User: The target is an OsmC family peroxiredoxin from an Acidobacteriota bacterium.

Target sequence: MDDEQGNSGAKPIELALLALGGCTGFDVITILRKMRQPVVGYDIELHAQQRSEPPRVFTHVTIKHKLSGRIKPEALEKAIHLSETRYCSVSAMIAKTAKIETTFEIIPETEAAGE

Starting antibody Fv: VH: QVQLQESGPGLVKPSETLSLTCTVSGGSISDQYIRWGWIRQPPGKGLEWIGSIYDDGSTYYNPSLKSRVTISVDTSKNQFSLKMNSMTAADTAVYYCARIERGRRGGEYLAFAIQFAYWGQGTLVTVSS VL: QSALTQPPSVSGAPGQRVAISCTGSSANLDGYRKAHWYQQLPRTAPKLLIYGADKRASGVPDRFSGSQSGTSASLVITGLQPEDEADYFCQSFDYDNDAYVFGTGTKVTVL

Structure prediction before any mutation:
Amino acid sequence: MDDEQGNSGAKPIELALLALGGCTGFDVITILRKMRQPVVGYDIELHAQQRSEPPRVFTHVTIKHKLSGRIKPEALEKAIHLSETRYCSVSAMIAKTAKIETTFEIIPETEAAGE
Amino acid sequence: QVQLQESGPGLVKPSETLSLTCTVSGGSISDQYIRWGWIRQPPGKGLEWIGSIYDDGSTYYNPSLKSRVTISVDTSKNQFSLKMNSMTAADTAVYYCARIERGRRGGEYLAFAIQFAYWGQGTLVTVSS
Amino acid sequence: QSALTQPPSVSGAPGQRVAISCTGSSANLDGYRKAHWYQQLPRTAPKLLIYGADKRASGVPDRFSGSQSGTSASLVITGLQPEDEADYFCQSFDYDNDAYVFGTGTKVTVL
């Protein structure tokens, strides 16, 4: 087990970053739909910096929410706020040791993707 | 640069409706990320957000001013307006219009970085018999 | 509703450093919710000074700086100048009440 972890598989810390993306991404899409926002597409990008010395915890995390549809920016921010402060345990845990910066981009018209 | 100018009466009688208009120049009112807002400041006191509107007519109001406020937009005139019913002496204030923006980094918007980027000069509205 | 609390006044001599605090709650000011700062010169409209806790608006001198930790934000003016005599307001968004909120305001006096 130890041999393969060092050479070929995703590192455990990378799974923590994916868990953050899954956790907050699920919250945000769920909340936006409850707010009747017409989400056409949704991608989330995460990037993290780690301490150079062990234990190599995250020190900085950026979260970018990329949405398409006629979504009000306030609705998106409300959804992000609720996820980060109320629902996402992973975000709350990571925020204790890392600075999190959250951004977004909304593309209002792209219903015709794939044509 | 974007400039905002308030217009309307400076004197309103108690119980009557205040009606103000903000004219935007140097830029278009139509923008999906920009809200257009009204703020007031009683003489010698702090600032209070009244409400805001998007170019599509979607409105957001300060809950404390409960339904006596109506904000509207006329994109063909590059204007937005405030009506406030049932004015009292406590409503005497300088009224500002403003452009509400979000902080940006390149093509991305910073979450939770909503600021009143440009303000009109303000117009004093006195509520008096 | 809930307000951002600021000291009513601070003062300093020309060239000195002054700091203005802005204290809120987890609903309107925390590691995610950033404060913004406005300068209001006498009988003029407010002007955006600092946004996103620590970013200067265009044309603002670098002697103005902002910072934020937890539910508290701070505006610092170094090299205080006579033209800095003004009222200063912080601002955020209150997510419990869905409202933009301004601080109580601080008058800076240059001695």

Expert: All structures and outcomes here are computed predictions, with no experiments behind them.

User: Numbering each chain sequentially, the first candidate changes heavy-chain L to M at position 110 and I to V at position 114. L110 rests against target E101, and I114 grazes target E77. What happens?

Expert: The modelled interaction gets weaker, so the starting design remains the baseline. M110 only brushes target residues 101 to 104, and V114 still grazes E77. Flexible methionine may settle less firmly than leucine.

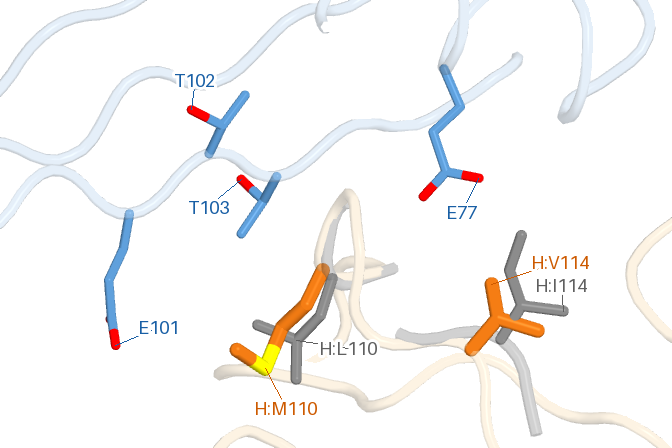
Heavy-chain positions 110 and 114 near target E77 and E101 to T103, with old side chains gray, new ones orange and target residues blue. Each close-up shows one of several predicted models, with close polar atoms joined by dashes; the description keeps to bonds found in a majority of the models.

User: What about heavy-chain F to Y at position 112, with light-chain Y to F at position 32? F112 contacts target E77, I80 and H81, while Y32 contacts target E84 and I100.

Expert: The pair is predicted to boost binding and becomes the baseline. Y112 keeps a backbone hydrogen bond to E77 and adds bonds to E84 and the H81 backbone, while F32 lies against target E84 and T85. The added hydroxyl plausibly suits this polar helix, though either change could contribute.

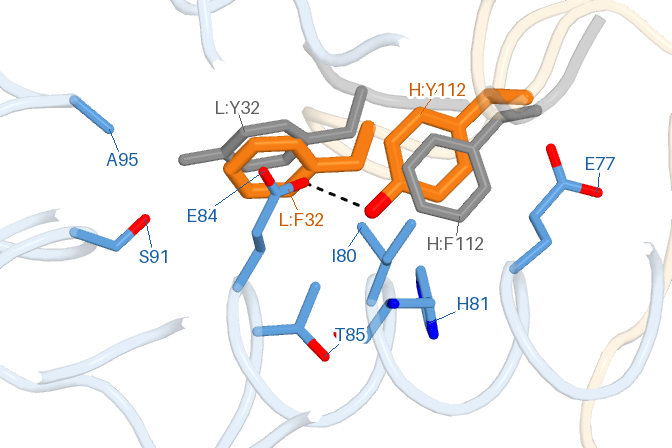
Heavy-chain position 112 and light-chain position 32 beside target E77, I80, H81, E84 and T85.

User: Take heavy-chain Y to N at position 60, plus light-chain R to Y at position 33 and Y to W at position 100. R33 hydrogen-bonds to target H81, and both tyrosines skim target E74.

Expert: Predicted binding drops sharply. No reliable pose emerges, so contacts cannot explain why.

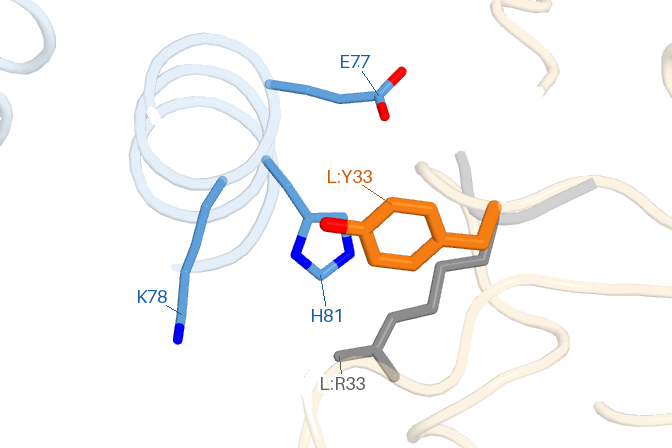
Light-chain R to Y at position 33, overlaid on the baseline pose near target E77, K78 and H81.

User: Suppose the heavy chain takes Y to F at position 33, R to G at position 35 and Y to M at position 112. Y33 bonds to the target's I106 backbone, R35 forms a salt bridge with target E74, and Y112 bonds to target H81 and E84.

Expert: The modelled interaction gets much weaker. All those bonds disappear, probably because the replacements lack polar side chains.

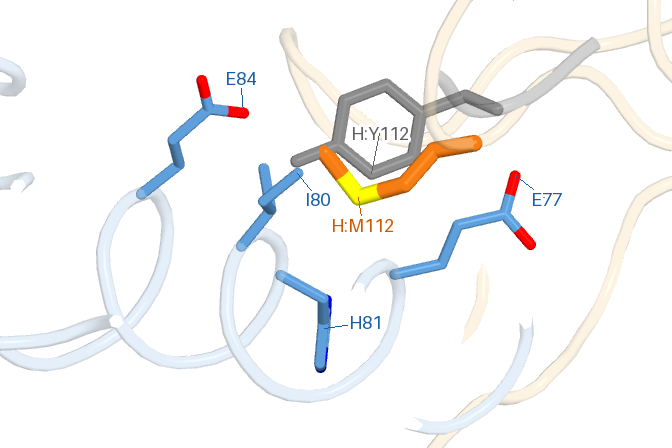
Heavy-chain Y to M at position 112 beside target E77, I80, H81 and E84.

User: How about heavy-chain E to R at position 108 and light-chain Y to F at position 95? E108 pairs with target K64 and T103, and Y95 hydrogen-bonds to target E77.

Expert: They are predicted to diminish binding greatly. The pose shifts, R108 pairs with target E105 and E115, and F95 loses the E77 bond. Repulsion between arginine and K64 may contribute.

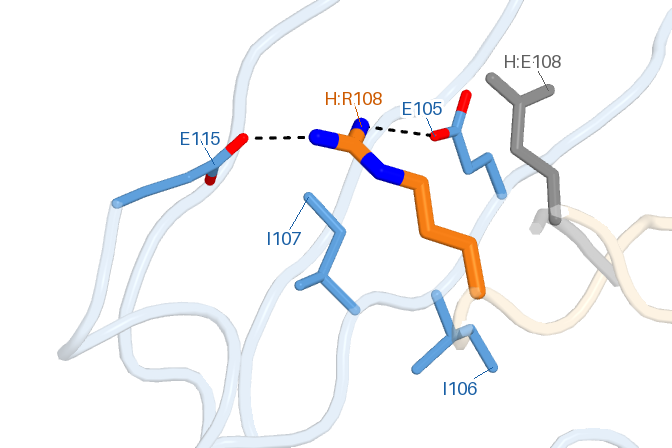
Heavy-chain E to R at position 108 near target E105, I107 and E115, with the baseline overlaid on the new pose.

User: Consider heavy-chain A to G at position 111 and Y to K at position 112, with light-chain D to E at position 30. A111 bonds backbone to backbone with target T102, while Y112 and D30 bond to target H81.

Expert: The modelled interaction is far weaker, with no dependable pose. Glycine might loosen the loop, but that is conjecture.

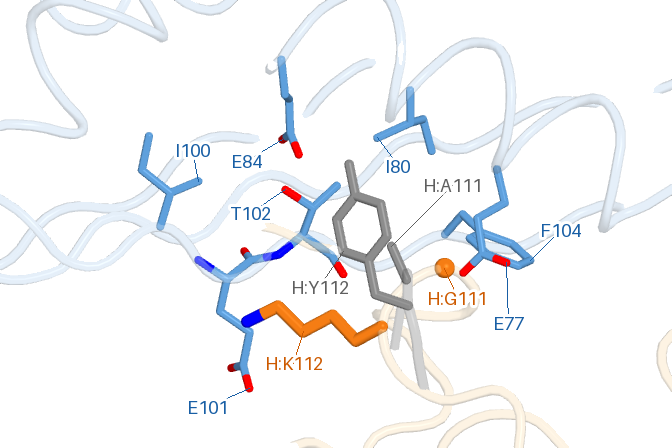
Heavy-chain A to G at position 111 and Y to K at position 112, overlaid on the baseline pose near target E77, E84 and T102.

User: And heavy-chain Y to I at position 33 with S to A at position 58? Y33 touches target P73, F104 and I106, and S58 hydrogen-bonds to target K72.

Expert: These are predicted to diminish binding. I33 loses F104 and the I106 backbone bond, and A58 merely brushes K72. Both missing hydroxyls may matter.

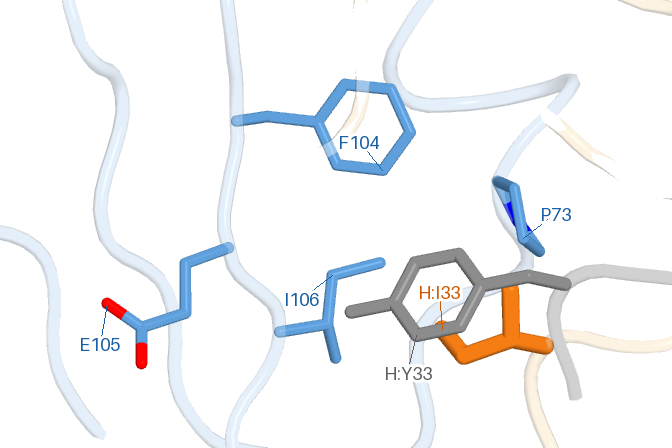
Heavy-chain Y to I at position 33 beside target P73, F104 and I106.

User: What follows from heavy-chain D to S at position 56 and light-chain L to P at position 29? D56 grazes target K72, and L29 has no lasting contact.

Expert: The modelled interaction gets stronger, making this the baseline. Neither new residue holds the target. Light-chain R33 gains a salt bridge to target E84, while heavy-chain R35 loses its bridge to target E74. The benefit may come indirectly through loop shape.

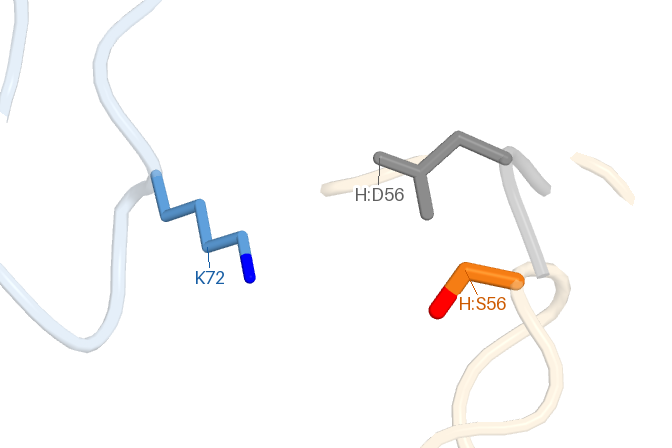
Heavy-chain D to S at position 56 near target K72.

User: Now try heavy-chain R to Y at position 35, I to L at position 114 and Q to I at position 115. R35 skims target E74, I114 rests on target E77, and Q115 makes no stable contact.

Expert: This set is predicted to boost binding and is carried forward. Y35 hydrogen-bonds to E74, L114 only grazes E77, and I115 stays clear. Tyrosine may present a steadier donor than flexible arginine, though its contribution is not isolated.

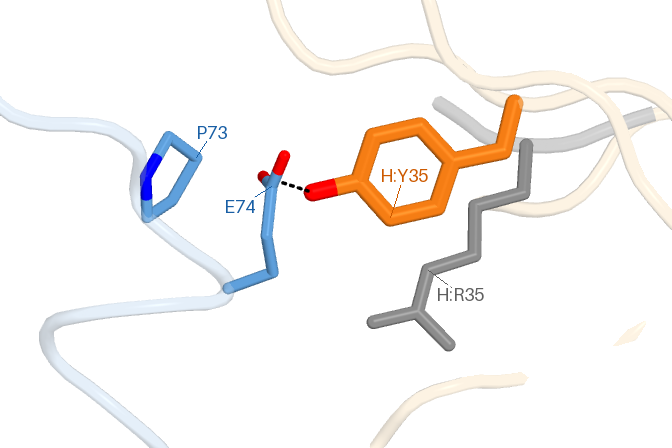
Heavy-chain R to Y at position 35 beside target P73 and E74.

User: What of light-chain D to G at position 30 and A to V at position 99? D30 leans on target T85, and A99 has no regular partner.

Expert: Predicted binding is essentially unchanged, so the baseline stays. G30 brushes target H81 and V99 gains no partner, suggesting the T85 contact is dispensable.

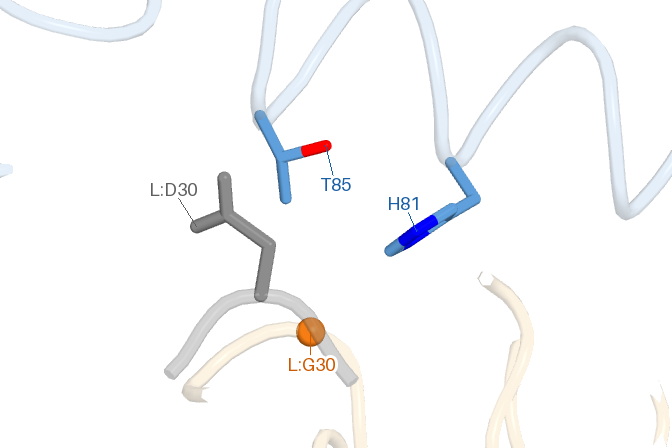
Light-chain D to G at position 30 near target H81 and T85.

User: How do heavy-chain E to S at position 108 and A to N at position 111 fare? E108 holds target K64 and T103, and A111 fits against target T102.

Expert: The modelled interaction weakens drastically, leaving no trustworthy pose. Serine lacks the charge to pair with K64, and asparagine might crowd the target strand.

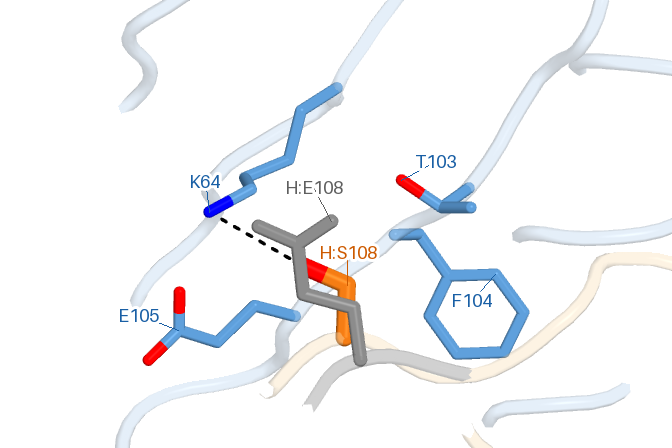
Heavy-chain E to S at position 108 near target K64, T103, F104 and E105.

User: Take heavy-chain L to F at position 114 and light-chain Y to R at position 95. L114 grazes target E77, while Y95 bonds to it and touches target H81.

Expert: A large loss of binding is predicted. Without a credible pose, the cause stays unresolved.

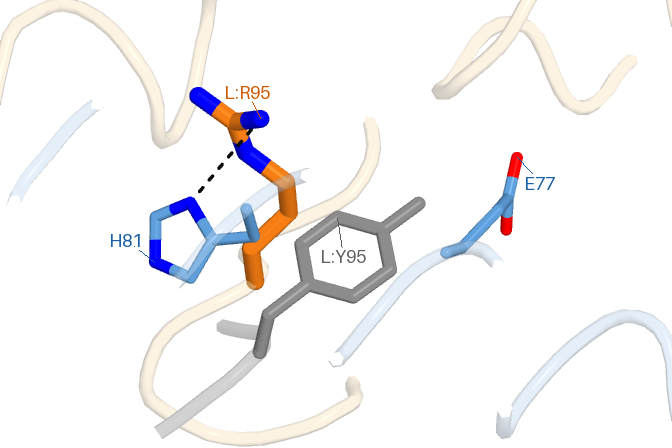
Light-chain Y to R at position 95 beside target E77 and H81.

User: What about heavy-chain Y to R at position 112 and light-chain D to F at position 98? Y112 bonds to target E77, H81 and E84, and D98 forms a salt bridge with target K78.

Expert: The modelled interaction gets much weaker. R112 pairs with E84 but drops the other bonds, and F98 trades K78 for contact with target E74. Light-chain R33 loses H81 and E84, perhaps displaced by the new arginine.

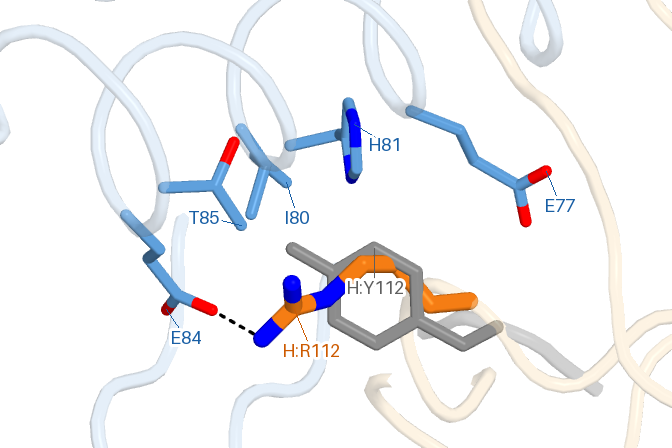
Heavy-chain Y to R at position 112 beside target E77, H81 and E84.

User: And heavy-chain E to H at position 108 with light-chain Y to F at position 95? E108 bonds to target K64 and T103, and Y95 to target E77.

Expert: They are predicted to diminish binding. Both replacements still touch those partners but lose the bonds, suggesting packing alone is insufficient.

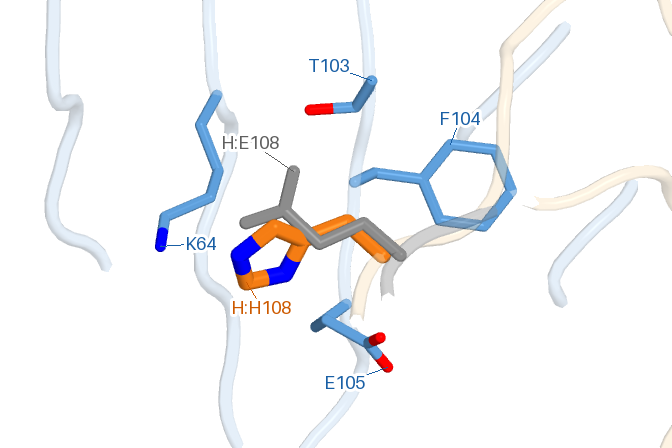
Heavy-chain E to H at position 108 near target K64, T103 and E105.

User: Which design is best overall, and what does this target want?

Expert: The ninth candidate, which includes the second and eighth candidates' changes, is predicted to bind far better than the start: VH: QVQLQESGPGLVKPSETLSLTCTVSGGSISDQYIYWGWIRQPPGKGLEWIGSIYDSGSTYYNPSLKSRVTISVDTSKNQFSLKMNSMTAADTAVYYCARIERGRRGGEYLAYALIFAYWGQGTLVTVSS VL: QSALTQPPSVSGAPGQRVAISCTGSSANPDGFRKAHWYQQLPRTAPKLLIYGADKRASGVPDRFSGSQSGTSASLVITGLQPEDEADYFCQSFDYDNDAYVFGTGTKVTVL

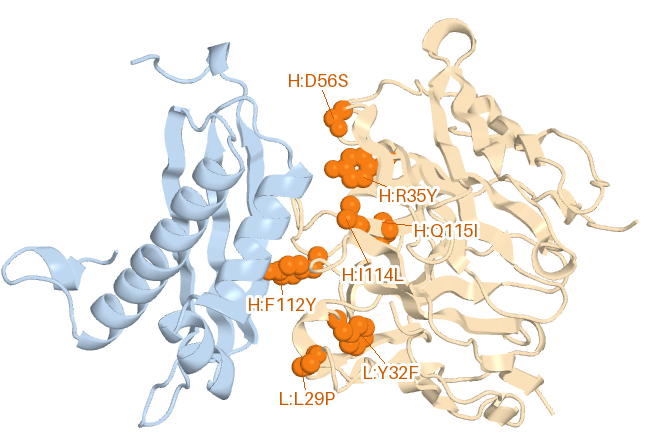
The final complex, with the target pale blue, the antibody pale orange and changed side chains as orange spheres.

The predictions favor gripping a strand and a helix together. On the strand, heavy-chain Y109 and a small A111 make backbone bonds with target F104 and T102. Charges match around them: acidic heavy-chain E108 meets target K64, and basic heavy-chain R105 meets target E101.

Along the helix, they favor tyrosines: heavy-chain Y33 against target P73, heavy-chain Y35 bonding to target E74, heavy-chain Y112 to target H81 and E84, and light-chain Y95 to target E77. Heavy-chain R102, light-chain R33 and light-chain D98 add salt bridges to target E77, E84 and K78, respectively.

They disfavor removing the charge at heavy-chain 108 or replacing tyrosine at heavy-chain 33 or 112 or light-chain 95, even with arginine beside a target glutamate. Every candidate combines changes, so these preferences remain inferences.